A proline, set in a loop just after a short helix, was the landmark of this site, offering both a nonpolar ring and a backbone oxygen free to accept a hydrogen bond. It belonged to the target, a DUF3558 family protein from Saccharopolyspora, possibly represented here by one domain. The binder was a helical miniprotein of 85 residues. All structures and binding effects were computed rather than measured.

Target sequence: MRITAAAVTAAAAAAVFSSCASTFESPEPPGSLAGADPCTVLSGEELMVMFGVPTPGEPVRDATGSGCRFEHPEFQLAITKHEGRGLQYWQEHRADIGLFQEAQIGEHKVLKLIPEESIGQRVCNQSVVVGTGSINVQVAYAPEALEGTADAAAACQKAWEIAWPIEGKFS

Starting binder: MSEEQRRRQVEISREVNRELEAAFERAIREGTPISEEARERVRELLEQLSSDFSEAQREVFDSIDFAKFFELMFRLFLARGLSRQ

Predicted complex (target, then binder):
């Protein structure tokens, strides 16, 4: 792809015409995961801004829910929606979770979750509670990560940063 | 992707971020658009970044609206700049 001088003028004209695209979607009721697609909840532009490289997503399907795995040079990212695993579900299963902390982004609770079997690893989850379900962000740093302190705390922070724009899609 | 390719992508992406931050800072300070020299430098870095793209990365990259990407980058820069003040 090449950036040309003509693209600047065309981008300005396109911006005028495209000003309606994102602002004229009907407001969805807060708290619905029904139409959410984990592979597209974040745009390619949002992923590129957050990660600095194009980050392709691959749909994954299993018995626990629908999700998307994203390829990144430094970490594995998985976004998974669970339409029936909301706040009550996670609170009832708290005893089986090695780290469980409740926080808030905007109108939604966000649950920091590290399963007991993952304690001491470089993995963390931030699960945004939406209605009676949740959408989970899992970050796991690869052994070859270039960051000097790629540990569970770093994974939790990265997952938190990714959860922010995701929460915004359900407000 | 090899470990070397992953490291190179990360290093180049960090350089893109540094070039953009410097360009945004100067543009704000001077009240001017980003210079053509800065745009050319960023374009060259993005071309270097792209040399190691997987097919899947290239498909995502080719779909990016770069006007929107630069707008989002500027918003992030402003948010980070205010927090550093």
């Amino acid at each position: 792809m090449r950036i040309t001088a003509a693209a600047v003028t065309a981008a300005a004209a396109a911006a005028v015409f495209s000003s309606c695209a994102s602002t004229f979607e009907s407001p969805e009721p807060p708290g619905s995961l029904a139409g959410a697609d984990p592979c597209t909840v974040l745009s390619g532009e949002e992923l590129m801004v957050m990660f600095g490289v194009p980050t392709p997503g691959e749909p994954v399907r299993d018995a626990t829910g629908s999700g998307c795995r994203f390829e990144h040079p430094e970490f594995q990212l998985a976004i998974t929606k669970h339409e029936g695993r909301g706040l009550q579900y996670w609170q009832e299963h708290r005893a089986d979770i090695g780290l469980f902390q409740e926080a808030q982004i905007g109108e939604h609770k966000v649950l920091k979750l590290i399963p007991e079997e993952s304690i001491g690893q470089r993995v963390c989850n931030q699960s945004v509670v939406v209605g009676t379900g949740s959408i989970n962000v899992q970050v796991a740093y690869a052994p070859e990560a270039l960051e000097g302190t790629a540990d569970a705390a770093a994974a939790c922070q990265k997952a938190w940063e990714i959860a922010w724009p995701i929460e915004g899609k359900f407000s | 992707m090899s470990e070397e390719q992953r490291r190179r992508q990360v290093e180049i992406s960090r350089e893109v971020n540094r070039e953009l931050e410097a360009a945004f800072e100067r543009a704000i300070r001077e009240g001017t658009p980003i210079s053509e020299e800065a745009r050319e430098r960023v374009r060259e870095l993005l071309e270097q970044l792209s040399s190691d793209f997987s097919e899947a990365q290239r498909e995502v990259f080719d779909s990016i609206d770069f006007a929107k990407f630069f707008e989002l980058m500027f918003r992030l820069f402003l948010a980070r700049g205010l927090s550093r003040q």

At the start, binder F53, Q57, V60 and F61 surrounded that proline, target P54. The binder's first helix reached target P73 and E74, while its fourth lay along target E45 to V49. Each variant was compared with the baseline, the best design up to that point. All replacements were in the binder.

E3T/R6K/I64V left predicted binding about the same and was set aside. In helix 1, T3 lost the contact with target E144, and K6 kept target P73 but gave up the salt bridge to E144. In the loop before helix 4, V64 touched target G44 instead of M48. E144 therefore seemed dispensable, unless the valine offset its loss.

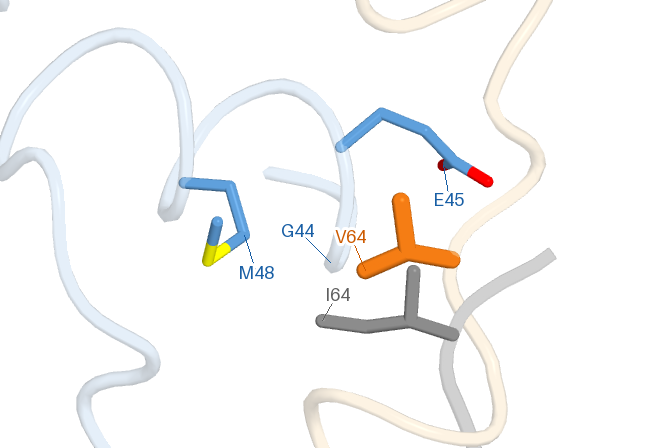
I64V near target G44, E45 and M48, with the old side chain gray, the new one orange and target residues blue. Dashes in these pictures mark polar contacts in a single prediction; the text counts only contacts that most of the models share.

S63A/I64V/L76F brought a large predicted loss, with no reliable docking. Binder S63 in helix 3 had only grazed target E45, as L76 in helix 4 had target V49. Such light contacts did not explain the result.

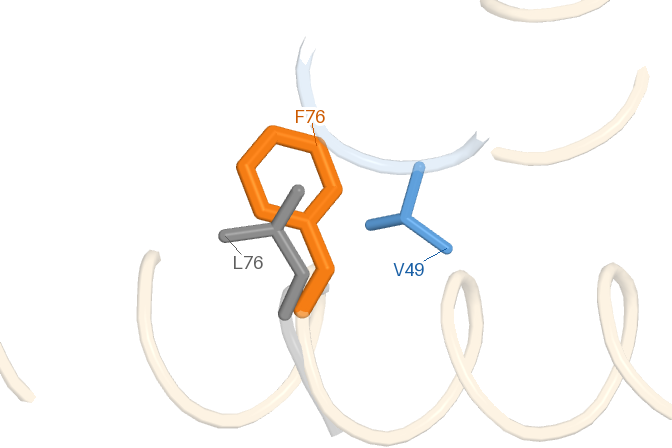
L76F beside target V49, overlaid on the baseline pose.

L49M/M73S was expected to be a stronger binder and became the baseline. In helix 2, M49 rested on target V53 as the leucine had, while S73 in helix 4 nearly gave up the methionine's contact with target V49. Binder I64 moved from target M48 to E45. Flexible methionine may have fitted V53 better, but neither replacement was tested alone.

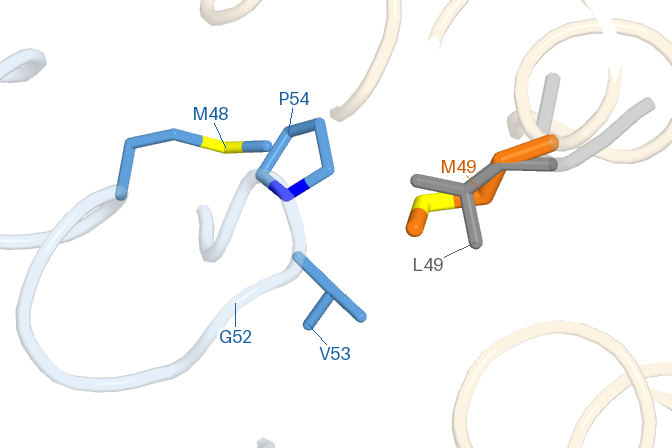
L49M with target M48, G52, V53 and P54.

With S13A/Q57H came a large predicted loss and a shifted pose. Binder S13 in helix 1 had lain against target G52, which alanine only brushed. H57 in helix 3 still touched target P54 and P56 but lacked glutamine's hydrogen bond to the P54 backbone. That bond may have held the binder in register.

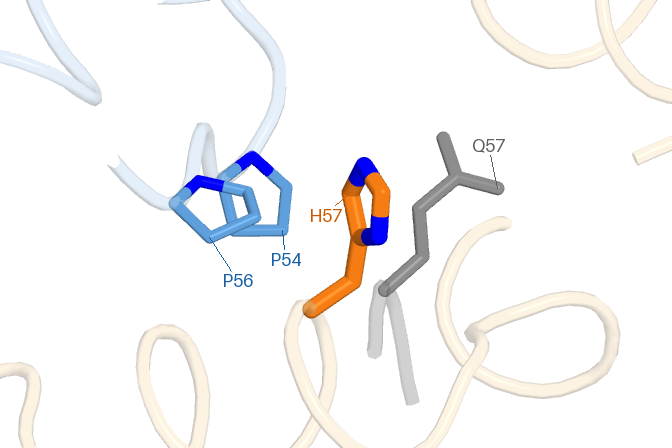
Q57H beside target P54 and P56.

S13T/D65N was also expected to bind far more weakly. The binder moved, T13 left target G52, and binder I64 lost a contact with target G44. In the loop, D65 had made a backbone hydrogen bond with target E45, whereas N65 hardly reached it. Either threonine's extra methyl or the loss of aspartate's charge could have disturbed a close fit.

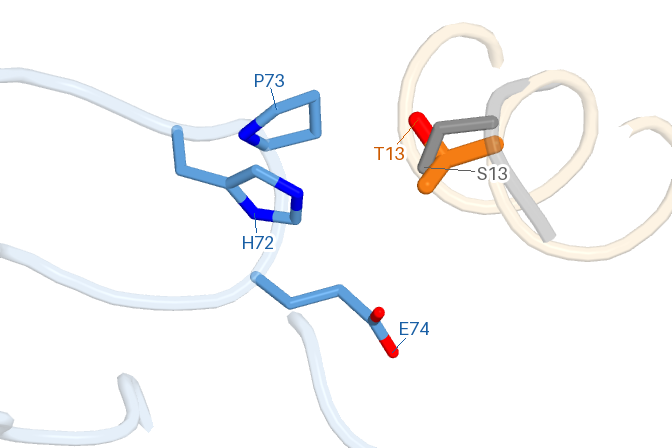
S13T near target H72, P73 and E74, with the old binder overlaid on the new pose.

For R6K/S13F/F61R, the predicted loss was large and no convincing complex emerged. K6 had been tolerated earlier, which cast suspicion on the others. F13 put a bulky ring where serine had approached target G52, and R61 in helix 3 brought a charge where phenylalanine had covered target P54.

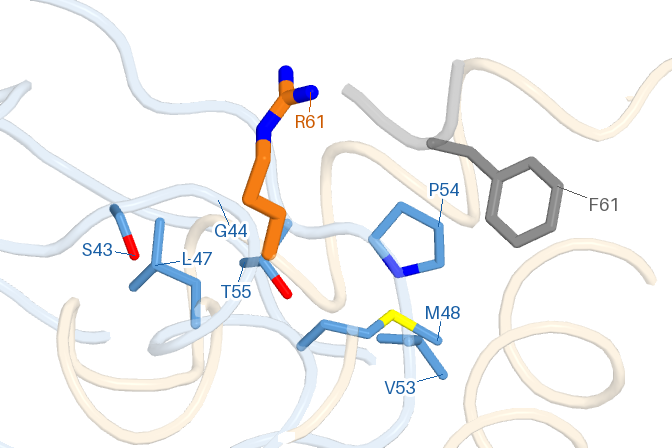
F61R among target L47, M48, V53 and P54, overlaid on the baseline pose.

A56D/I64Y/L72Y was expected to be a much weaker binder and could not be placed reliably. Binder A56 in helix 3 had touched target P56, I64 had touched G44 and E45, and L72 in helix 4 had lain on E45 and E46. A charge beside the proline, or large rings against the target helix, may have been hard to accommodate.

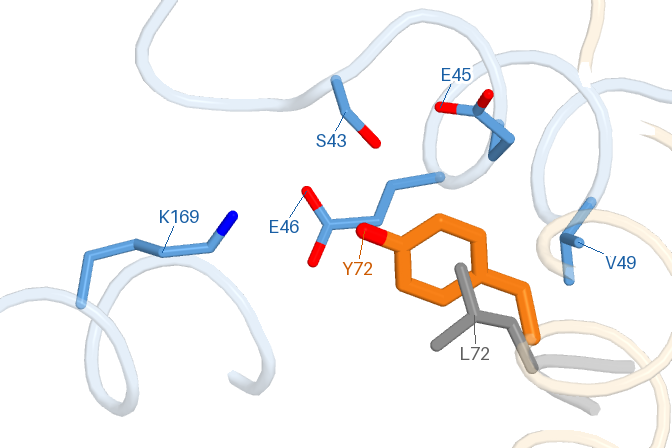
L72Y near target E45, E46 and V49, overlaid on the baseline pose.

I64H/F69Y produced a large predicted loss and left the pose uncertain. Binder F69 in helix 4 had covered target M48 and V49, a greasy patch with little to offer a tyrosine hydroxyl. Histidine also put a polar ring beside target G44, so either replacement could have been responsible.

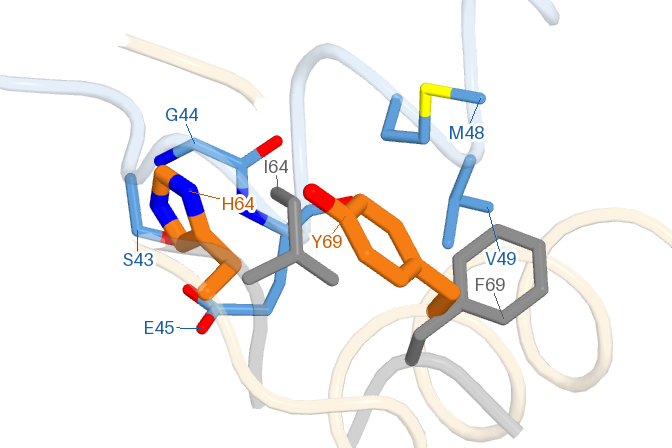
F69Y and I64H near target G44, E45, M48 and V49, overlaid on the baseline pose.

R14N/F53L/L76F made no appreciable predicted difference, so the baseline stayed. N14 in helix 1 dropped the salt bridge to target E74, and L53, in a loop, kept the contact with target P54. F76 extended from target V49 to M50 and P165. The wider packing may have balanced the lost salt bridge, and it showed that phenylalanine could fit here.

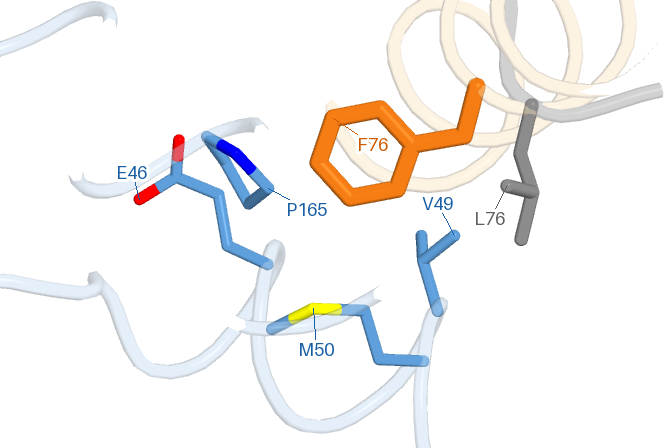
L76F with target E46, V49, M50 and P165.

Q9Y/L46W gave a predicted loss. Y9 in helix 1 settled on target V53 and P73, which glutamine had only skimmed, and W46 in helix 2 added target G52 to its M48 contact. Binder F61 gained target M48 and binder A79 gained W164, but binder Q57 slipped off P56. The added bulk may have disturbed the fit around the prolines.

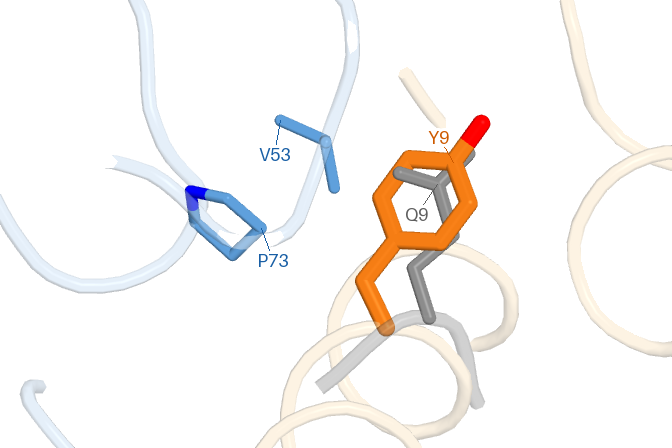
Q9Y beside target V53 and P73.

F53M/L72Y/L76P was expected to bind much more weakly, and no dependable pose was found. It altered the side chains facing target P54, E45/E46 and V49, respectively. Proline lacks the backbone NH that a helix needs and probably disrupted helix 4, although Y72 had also appeared in an earlier large loss.

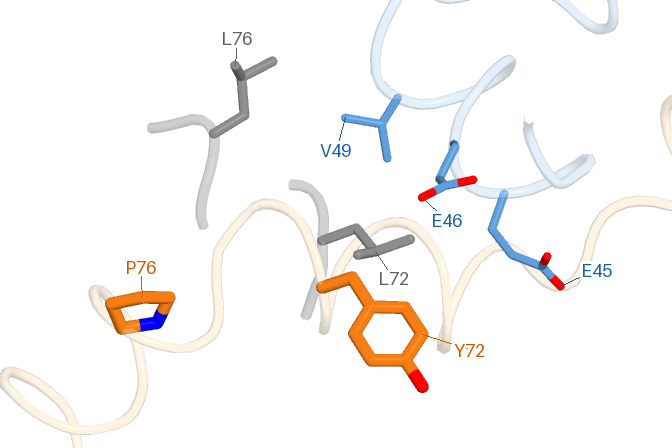
L72Y and L76P near target E45, E46 and V49, overlaid on the baseline pose.

V60I/S63T/A79H yielded a predicted gain and was carried forward. In helix 3, I60 kept valine's contacts with target P54 and P56, and T63 remained at the fringe of E45. In helix 4, H79 reached target W164, where alanine had made no lasting contact. Ring-to-ring packing was a plausible benefit, as was isoleucine's extra carbon.

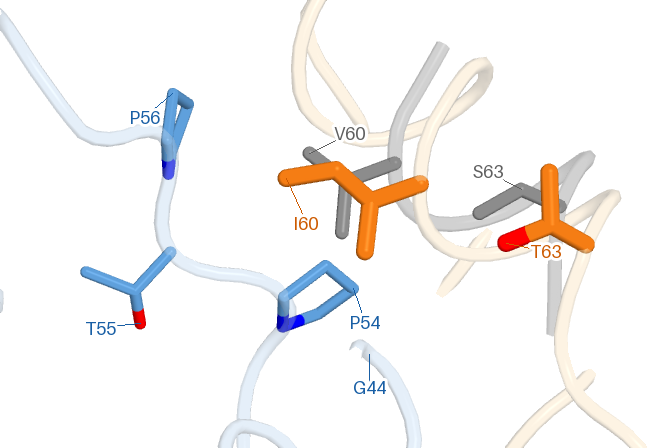
V60I and S63T near target G44, P54, T55 and P56.

E19I/I64V/F66L was expected to be a stronger binder and took over as baseline. Position 19 in helix 1 and position 66 in helix 4 made no stable target contact before or after. V64 lay on target G44 and E45, whereas I64 had by then returned to M48. Binder I60 gained target L47, and binder F61 gained M48. The smaller valine may have let helix 3 settle closer, though it had brought no gain in other combinations.

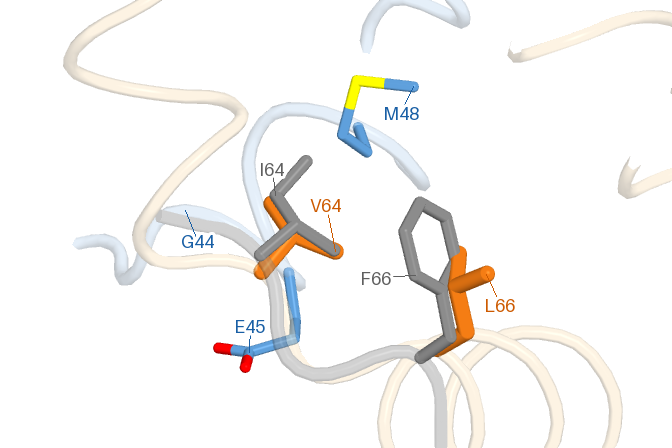
I64V and F66L with target G44, E45 and M48.

A large predicted loss followed L46I/F61K/L76F, which had no credible pose. Binder L46 had scarcely met target M48, but F61 had covered both M48 and P54, so lysine, like arginine before it, put a charge on nonpolar surface. Binder L76 now sat among target V49, M50, E161 and W164, perhaps leaving less room for a ring.

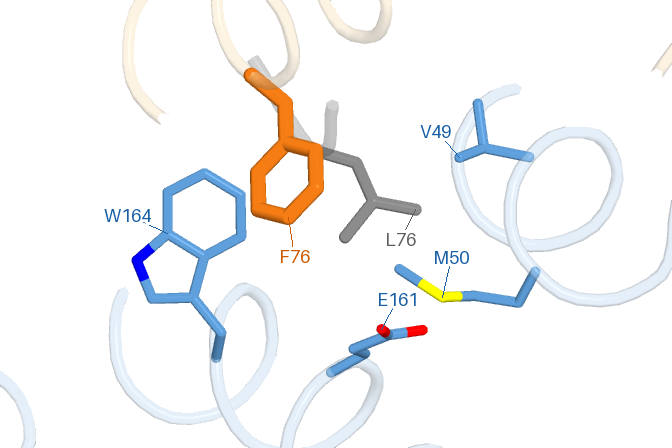
L76F among target V49, M50, E161 and W164, overlaid on the baseline pose.

V10L/E71D was predicted to bind about as well as the baseline and was not kept. L10 in helix 1 touched target H72 and P73 just as valine had, and position 71 in helix 4 stayed out of contact. A new hydrogen bond from binder S13 to the target G52 backbone brought no evident net benefit.

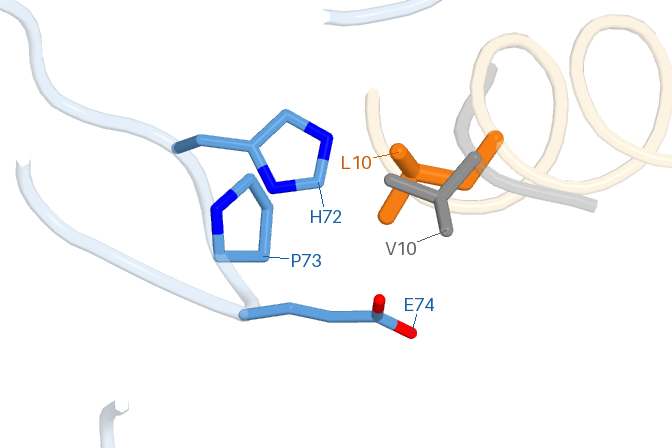
V10L beside target H72, P73 and E74.

D65A/F69M led to a large predicted loss, without a trustworthy pose. Alanine removed the aspartate at the backbone hydrogen bond to target E45, and methionine replaced the flat ring over target M48 and V49. Aspartate just before a helix often stabilizes its first turn, so A65 may also have loosened helix 4.

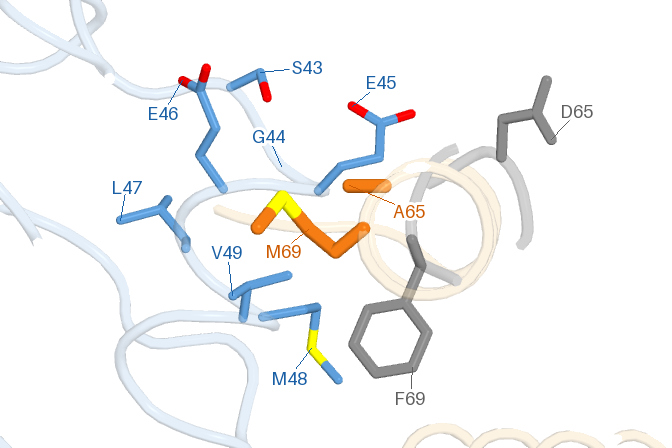
F69M and D65A near target E45, M48 and V49, overlaid on the baseline pose.

The best design carried E19I/L49M/V60I/S63T/I64V/F66L/M73S/A79H. It was expected to be a far stronger binder than the start, and its interface was modelled with confidence.

Final binder: MSEEQRRRQVEISREVNRILEAAFERAIREGTPISEEARERVRELLEQMSSDFSEAQREIFDTVDLAKFFELSFRLFLHRGLSRQ

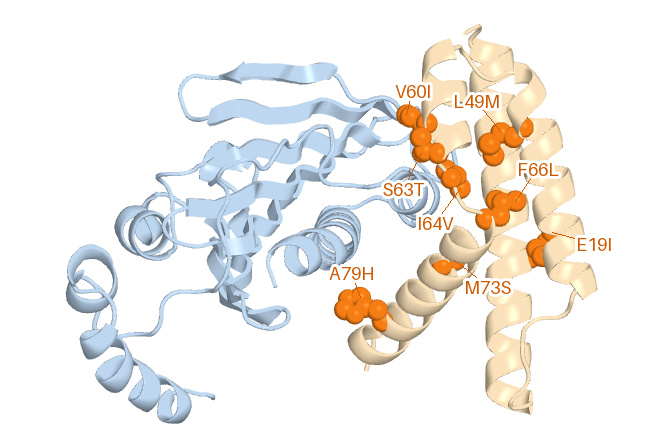
The whole final complex, with the target pale blue, the binder pale orange and side chains that differ from the start as orange spheres.

The predictions favored a nonpolar core with a few well-placed polar anchors, although the combined replacements left individual roles as inferences. Binder F61 and F69 covered target M48, V49 and P54, supported by M49 on V53 and by F53, A56 and I60 around the prolines. Binder Q57 and D65 supplied the hydrogen bonds with target P54 and E45. Small S13 suited target G52, and aliphatic V64 and L72 suited the target helix. At the edge, binder L76 and H79 packed against target W164, with H79 also hydrogen bonding to W160 and binder R80 pairing with E161.

The predictions disfavored variants with a charge at binder position 61, rings at 64 or 72, proline at 76, added bulk at 9 and 46 together, or replacements of S13, Q57, D65 or F69. The salt bridges to target E74 and E144 appeared more negotiable, and extra contacts alone did not ensure a predicted gain.